# Side-chain swaps in a minibinder against PqqD

## The starting design

The target is coenzyme PQQ synthesis protein D (PqqD) from Couchioplanes caeruleus, and the binder is a helical miniprotein of 82 residues. All structures and binding effects described here come from computation, with none measured in the laboratory.

Target sequence: MYPTSVPTALLDVRVRRIGGDFLLSRADRSYSLSDSAAFIWQQIDGRRDATEIAHRLAAEYEVATDAALADTLGVLHELTGLGLLGHAETQTGTGA

Starting binder sequence: MSEIDKIAEEFERRLKEEGLNTALLEAYDYLMELKKKLSKEEFIKKEAELFYKMAKKLLKNGYTIEEVAKVLFNHYIDINEQ

Here is the predicted structure of the unmutated complex.
């Protein structure tokens, strides 16, 4: 995951709120998300890059942008490794 | 305009402006609150009405019928099989 990566949601990920917990499920596995991880997951729309999601996190939790970016990248990396996100790609091609 | 119509319009607004994850979660939260207030029979009728309108909004906004089926089936499971 890079600051310019654009994460995408998978349509077969289920969401539930159970006893105040935020759960994502895919196939037969469930994962409890922290409040900040749940917020990050909610920002994923296939258009926002990790930097934009991090700015939203920083505003929501009133934290420094660089700390929010580190947290955002860590969460996106973990969700990708769990198979809960689509493969992210750079928003632009390599023509820069 | 019915309350369900208003919720369906808000779902479409959120889908366009905030993304599918946020739009589905807000609809989920609405239906879970409604489920607490209504009899099972009344809830089923309201839930079906909203799902029908959400399906139409998703199709209007470029989702295929296969994608709509996946989204709404999972949404139904999340609400009804806790």

The binder meets the target mainly through two helices. On helix 2, Asn21 and Thr22 hydrogen-bond to the target's backbone around Trp41, Gln42 and Ile44, while Leu25 packs against the target's Arg17, Phe22 and Gln42. Further along, Tyr28 lies against the target's Arg16 and Arg17, and Asp29 forms a salt bridge with Arg17.

On helix 4, Glu67 and Val71 pack against the target's loop residue Leu11. The binder's Asn74, Ile77 and Asp78 gather around the target's Arg14, with Asp78 supplying a salt bridge. At the end of helix 1, the backbone of Glu18 hydrogen-bonds to the target's Arg48.

Each trial makes one or more swaps in the parent, the best design up to that point, and is judged against it.

## The loop after helix 1 and the two contact helices

Trial 1 makes the swap Gly19His, and the prediction suggests poorer binding to the target. The binder's Gly19 sits in the loop between helices 1 and 2, just grazing the target's Asp45. With histidine there, the model finds no reliable binding arrangement. A bulky ring may crowd this corner or strain a turn that glycine makes easily.

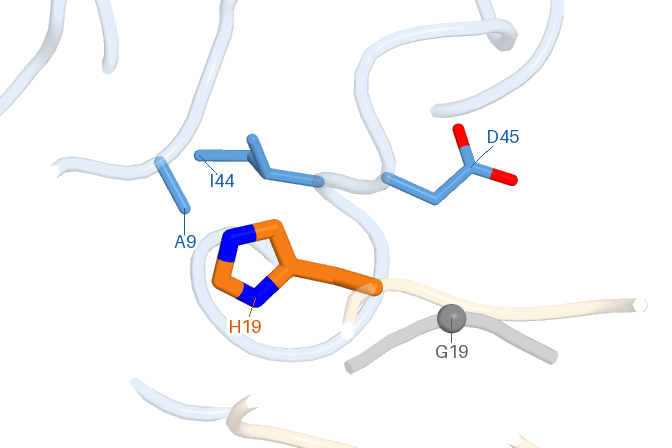
Gly19His laid onto the parent's pose near the target's Ala9, Ile44 and Asp45, with the old side chain in gray, the new one in orange and target residues in blue. In every panel, a dashed line is a polar contact in that particular model; the text goes by what most predictions agree on, which may be fewer bonds.

Trial 2 combines Asn21Glu, Leu25Asp and Asp78Leu, and the complex is likely looser than with the parent. The variant cannot be placed on the target with confidence. Glutamate lacks the hydrogen-bond donor that Asn21 can offer the target's backbone, aspartate puts a charge against the target's Phe22, and leucine cannot keep the salt bridge to the target's Arg14. Any of these could contribute, and the trial does not separate them.

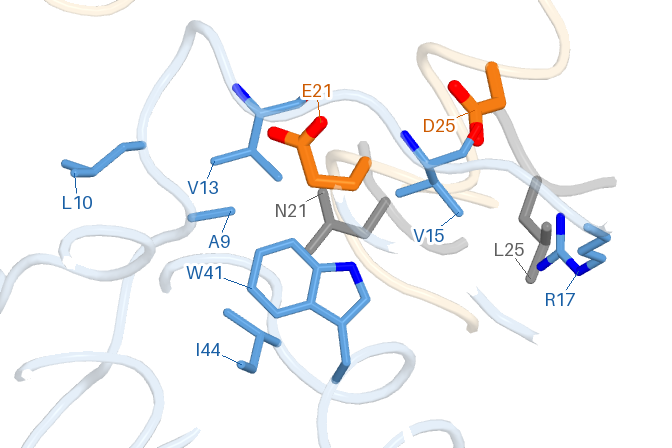
Asn21Glu and Leu25Asp, shown with target residues including Val15, Arg17, Trp41 and Ile44.

Trial 3 introduces Gly19Ser, Lys70Glu and His75Trp, and predicted binding goes up. The binder's Ser19 hydrogen-bonds to the backbone of the target's Gln42 and packs against Asp45. On helix 4, Trp75 rests on the target's Arg14, where histidine made no lasting contact. Glu70 packs against the target's Leu11 and Asp12, whereas lysine only brushed Leu11, but it also brings its negative charge close to that of Asp12.

Elsewhere, the binder's Leu25 loses its packing on the target's Arg17, and Asn74 loses a hydrogen bond to the backbone of the target's Leu11. No single swap can be credited with the net gain. All three are carried forward in the new parent.

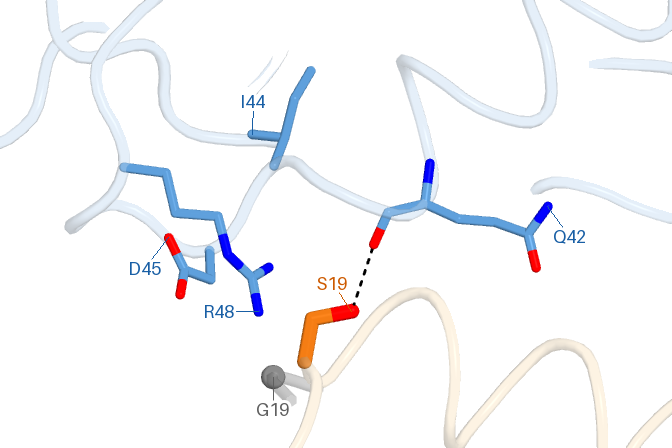
Gly19Ser beside the target's Gln42, Ile44, Asp45 and Arg48.

## Helix 2 against the target's strands

Trial 4 tests Asp29Met, a predicted setback. The binder's Asp29 both packs against the target's Arg17 and forms a salt bridge with it, while methionine hardly reaches it. On helix 4, Glu70 also loses contact with the target's Asp12, and Trp75 with the target's Arg14. A flexible nonpolar chain appears to be a poor substitute for the charge pair.

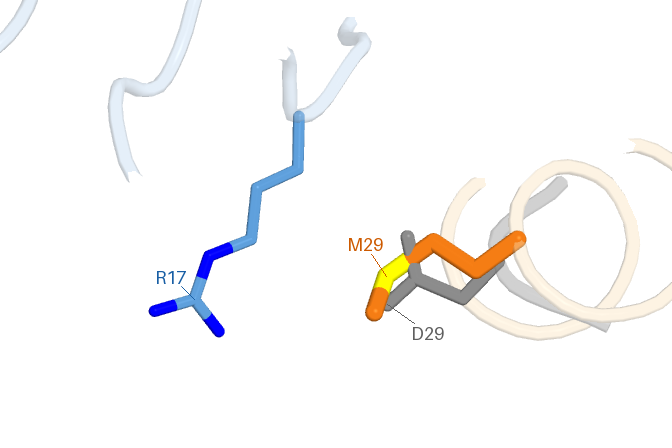
Asp29Met next to the target's Arg17.

In trial 5, Leu25Tyr is likely to be strongly detrimental to binding. In this parent, the binder's Leu25 nestles among the target's Val15, Phe22 and Gln42. The tyrosine variant has no dependable pose, suggesting that this space suits a compact aliphatic side chain better than a long, rigid ring with a polar tip.

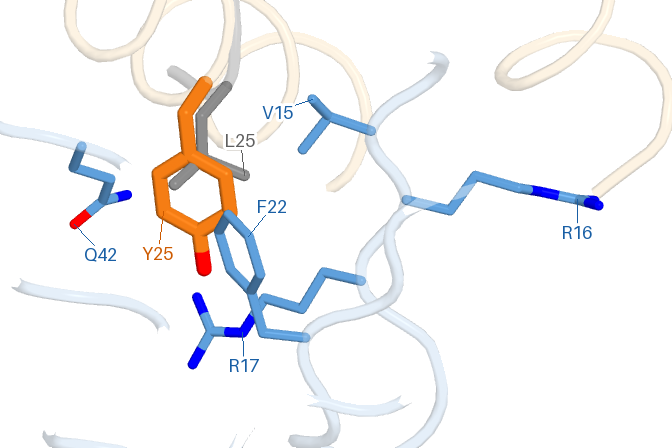
Leu25Tyr among the target's Val15, Arg16, Arg17, Phe22 and Gln42.

Trial 6 makes the swap Tyr28Glu, and modelling suggests much poorer binding. The binder's Tyr28 packs against the target's Arg16, and without it the docking becomes uncertain. Glutamate might seem a natural partner for arginine, but the result implies that the broad surface of the ring matters more here than an opposite charge.

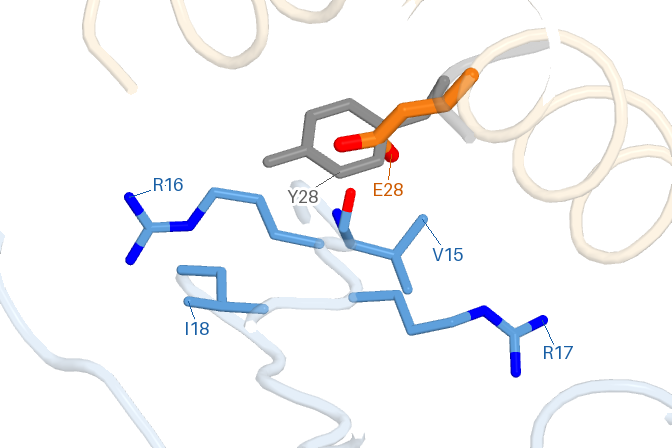
Tyr28Glu beside the target's Val15, Arg16, Arg17 and Ile18.

Trial 7 pairs Leu25Tyr with Met32Val, and the complex is likely far looser than with the parent. The binder's Met32, further along helix 2, has no persistent contact with the target. Again no convincing pose emerges. Shortening residue 32 does not rescue the tyrosine, which is enough by itself to cause a large predicted loss.

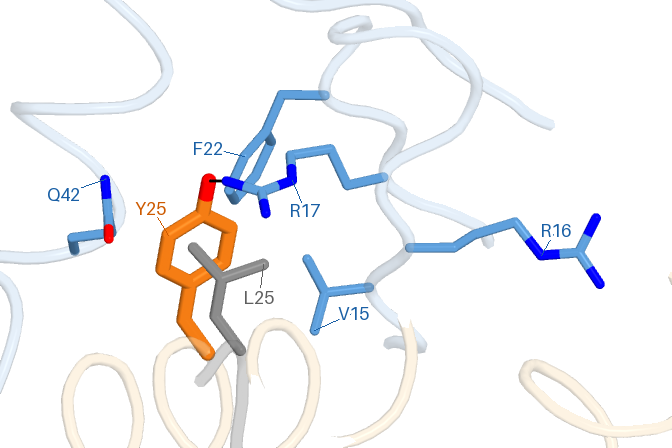
Leu25Tyr from the double swap, with the target's Val15, Arg16, Arg17, Phe22 and Gln42.

## Contacts around the target's Leu11 and Gln42

With Glu67Arg in trial 8, predicted binding goes down sharply. The binder's Glu67, on helix 4, packs against the target's Leu11, and the arginine variant has no well-defined position on the target. The swap reverses the charge and lengthens the side chain, but this packing contact alone does not explain so large an effect.

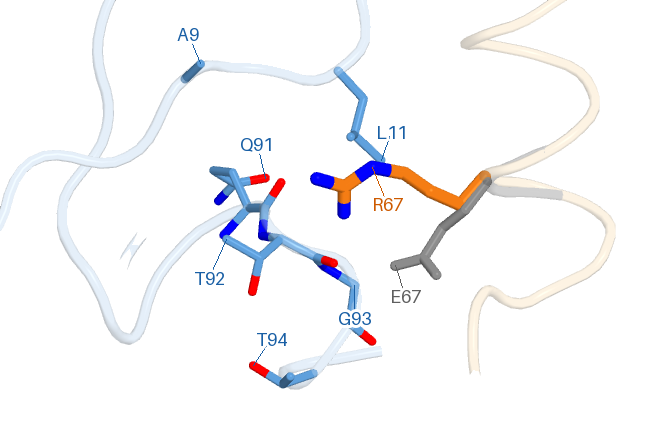
Glu67Arg laid onto the parent's pose, near the target's Ala9, Leu11 and Gln91 through Thr94.

Trial 9 combines Thr22Val, Leu25Tyr and Glu26Ile, all on helix 2, and amounts to a major predicted setback. Valine keeps the shape of the binder's Thr22 but lacks the hydroxyl needed for a side-chain hydrogen bond to the backbone of the target's Gln42. The binder's Glu26 has no steady partner on the target. The variant does not dock reliably, but since Tyr25 alone has the same effect, little can be concluded about the other two swaps.

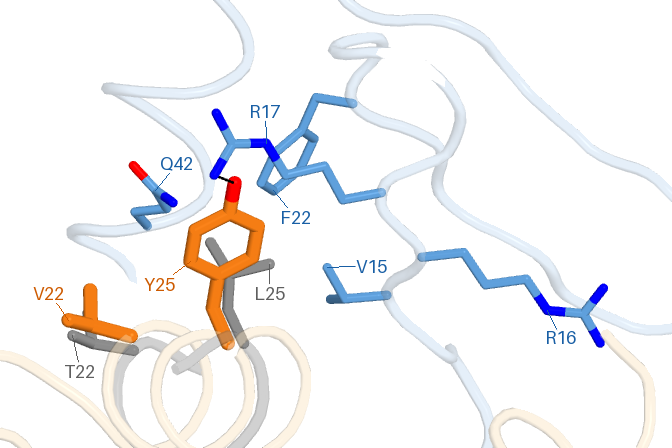
Leu25Tyr and Thr22Val with the target's Val15, Arg16, Arg17, Phe22 and Gln42.

In trial 10, Thr22Asp is likely to be very harmful to binding. The hydrogen bond from the binder's Thr22 to the backbone of the target's Gln42 is again at stake, and no trustworthy pose remains. Threonine can donate a hydrogen bond to a backbone carbonyl, whereas a charged aspartate cannot and would tend to repel it. That difference plausibly accounts for the loss.

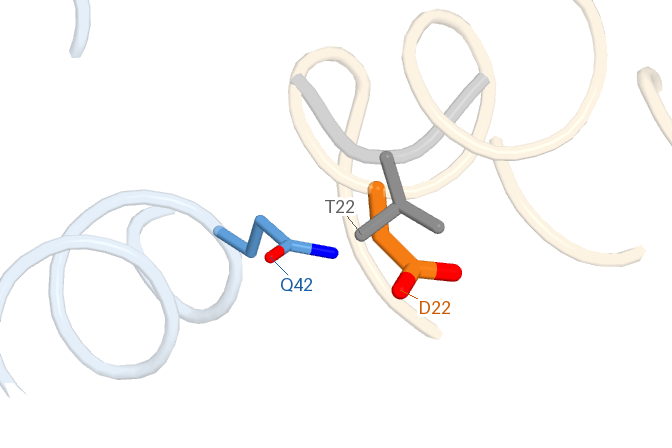
Thr22Asp next to the target's Gln42.

Trial 11 tests Leu25Thr, and the calculation points to poorer binding. This variant still docks, and the binder's Thr25 keeps contact with the target's Val15, but it no longer packs against Phe22 or Gln42. Threonine seems too short and polar to fill a space that tyrosine appears to overfill.

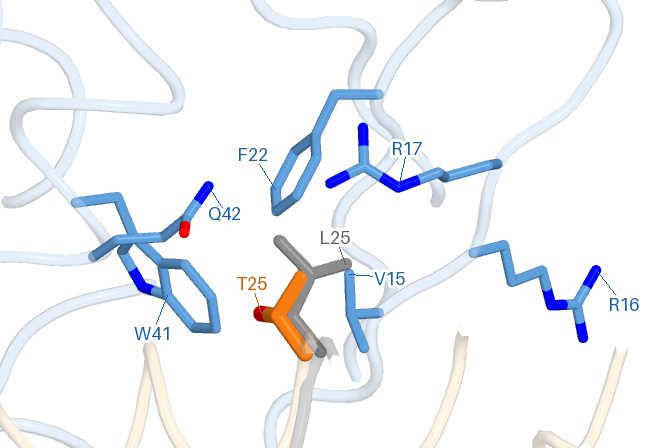
Leu25Thr among the target's Val15, Arg16, Arg17, Phe22, Trp41 and Gln42.

## Helices 4 and 2 along the target's Leu11 to Arg17

Trial 12 combines Glu70Leu and Trp75Glu, and the complex is likely tighter than with the parent. The binder's Leu70 keeps the packing on the target's Leu11 and removes the negative charge beside the target's Asp12. Glu75 gives up tryptophan's contact with the target's Arg14 and forms a salt bridge with Arg16 instead.

The backbone of the binder's Glu17 also gains a hydrogen bond to the target's Arg48, while the binder's Asn21 and Leu25 stop packing against the target's Gln42. This trial alone cannot apportion the gain between the swaps. Both pass into the new parent.

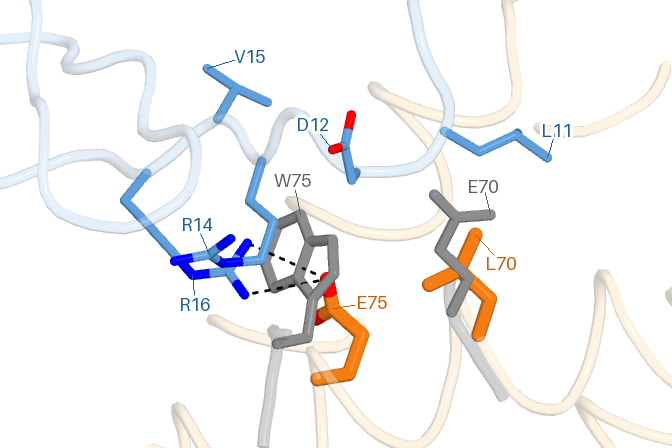
Glu70Leu and Trp75Glu with the target's Leu11, Asp12, Arg14, Val15 and Arg16.

Trial 13 introduces Tyr28Phe, Tyr63Ser and Glu67Pro, and predicted binding falls steeply. The model cannot settle on a pose. Phenylalanine keeps the ring that lies against the target's Arg16 but drops the hydroxyl, and serine shortens a binder loop residue that only skims the target's Leu11. Proline replaces another Leu11 contact and could distort helix 4. The responsibility cannot be assigned to any one of them.

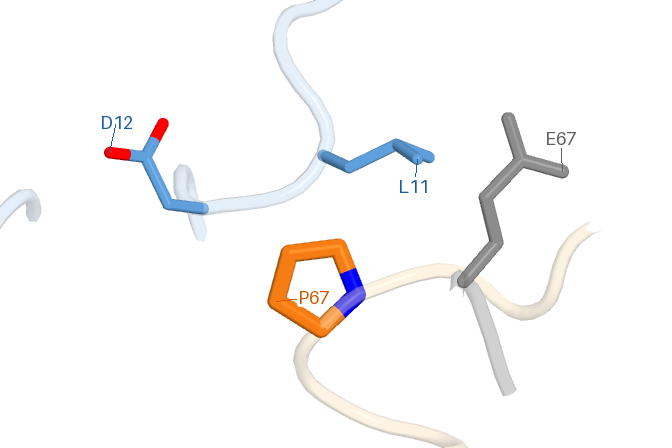
Glu67Pro laid onto the parent's pose beside the target's Leu11 and Asp12.

Trial 14 applies Leu25Tyr to the current parent, and it is a large predicted setback. The binder's Leu25 now packs against the target's Val15 and Arg16, yet tyrosine again leaves the docking unresolved. The apparent size limit at this position persists even when its neighbors shift.

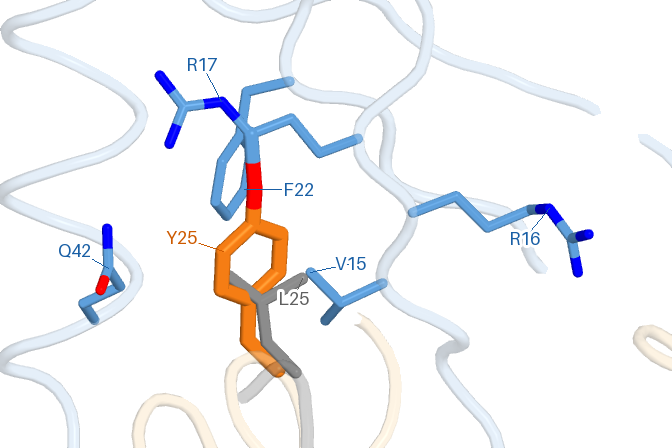
Leu25Tyr in the Leu70 and Glu75 background, with the target's Val15, Arg16, Arg17, Phe22 and Gln42.

In trial 15, Glu75Trp is likely to be strongly beneficial for binding. The salt bridge to the target's Arg16 disappears, but the binder's Trp75 packs against the target's Arg14 and Val15 and hydrogen-bonds to the Val15 backbone. An indole suits an exposed strand, since it offers both a broad face and an NH donor.

Helix 2 adjusts as well. The binder's Leu25 moves from the target's Val15 and Arg16 back to Phe22 and Gln42, and Tyr28 gains a hydrogen bond to the backbone of the target's Arg17. The binder's Glu17 loses its bond to the target's Arg48.

This variant becomes the parent. It differs from the trial 3 design only in having leucine rather than glutamate at position 70, so the predicted gain in trial 12 appears to come from Leu70, in spite of Glu75.

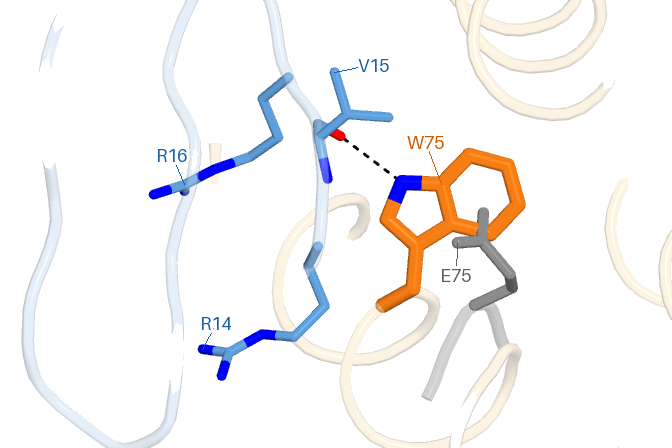
Glu75Trp against the target's Arg14, Val15 and Arg16.

Trial 16 makes the swap Asn74Lys, and the prediction indicates far poorer binding. Like asparagine, the binder's Lys74 packs against the target's Arg14, but the nearby Asp78 on helix 4 loses its own packing on that arginine. A positive charge beside Arg14 probably repels it and disturbs the cluster around it.

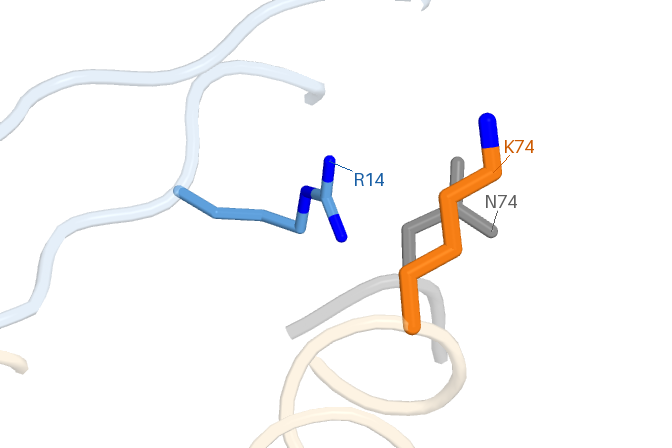
Asn74Lys beside the target's Arg14.

## The end of helix 1

Trial 17 tests Glu18Gln, and the complex is likely about as tight as with the parent. Both glutamate and glutamine hydrogen-bond to the target's Arg48 through the binder's backbone, which probably explains why the side-chain charge matters so little. The parent is retained.

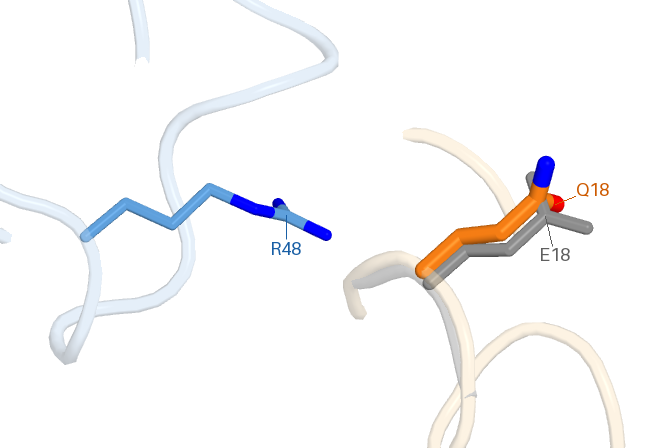
Glu18Gln near the target's Arg48.

## What the target wants from a binder

The best design overall is the one from trial 15, carrying Gly19Ser, Lys70Leu and His75Trp relative to the start. It is predicted to bind far better than the starting design, and its interface is modelled with confidence.

Final binder sequence: MSEIDKIAEEFERRLKEESLNTALLEAYDYLMELKKKLSKEEFIKKEAELFYKMAKKLLKNGYTIEEVALVLFNWYIDINEQ

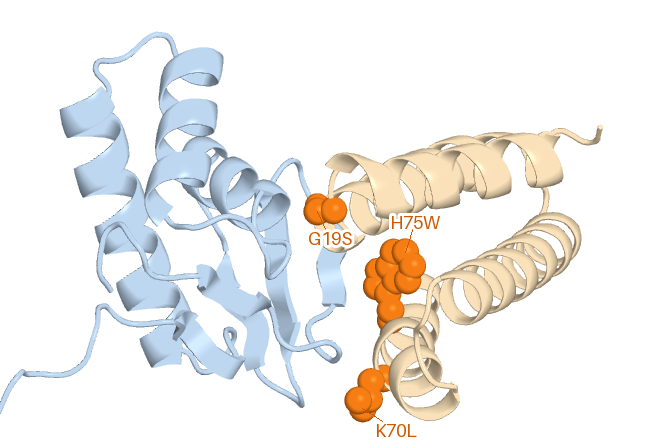
The whole final complex, with the target in pale blue, the binder in pale orange and the side chains that differ from the start as orange spheres.

Around the target's Trp41 to Asp45, the predictions favor small polar side chains that can hydrogen-bond to the backbone. Thr22 has the clearest support, while Ser19 and Asn21 fit the pattern but are tested only alongside other swaps. Further along helix 2, the preferred residues are a medium-sized nonpolar leucine at 25 against the target's Phe22, tyrosine at 28 against its Arg16 and Arg17, and an acidic residue at 29 to pair with Arg17.

On helix 4, the predictions favor leucine at 70, joining Glu67 and Val71 around the target's Leu11, and tryptophan at 75 across the target's Arg14 and Val15. The binder's neutral Asn74 and acidic Asp78 complete the contacts around Arg14. Position 18 works through its backbone and tolerates glutamine.

The predictions disfavor histidine at binder position 19, aspartate at 22, tyrosine or threonine at 25, methionine at 29, and positive charges at 67 and 74. They also argue against an acidic residue at 70, close to the target's Asp12. Although this face of the target is rich in arginine, glutamate is predicted to serve less well at 28 and 75 than an aromatic ring that can lie against it.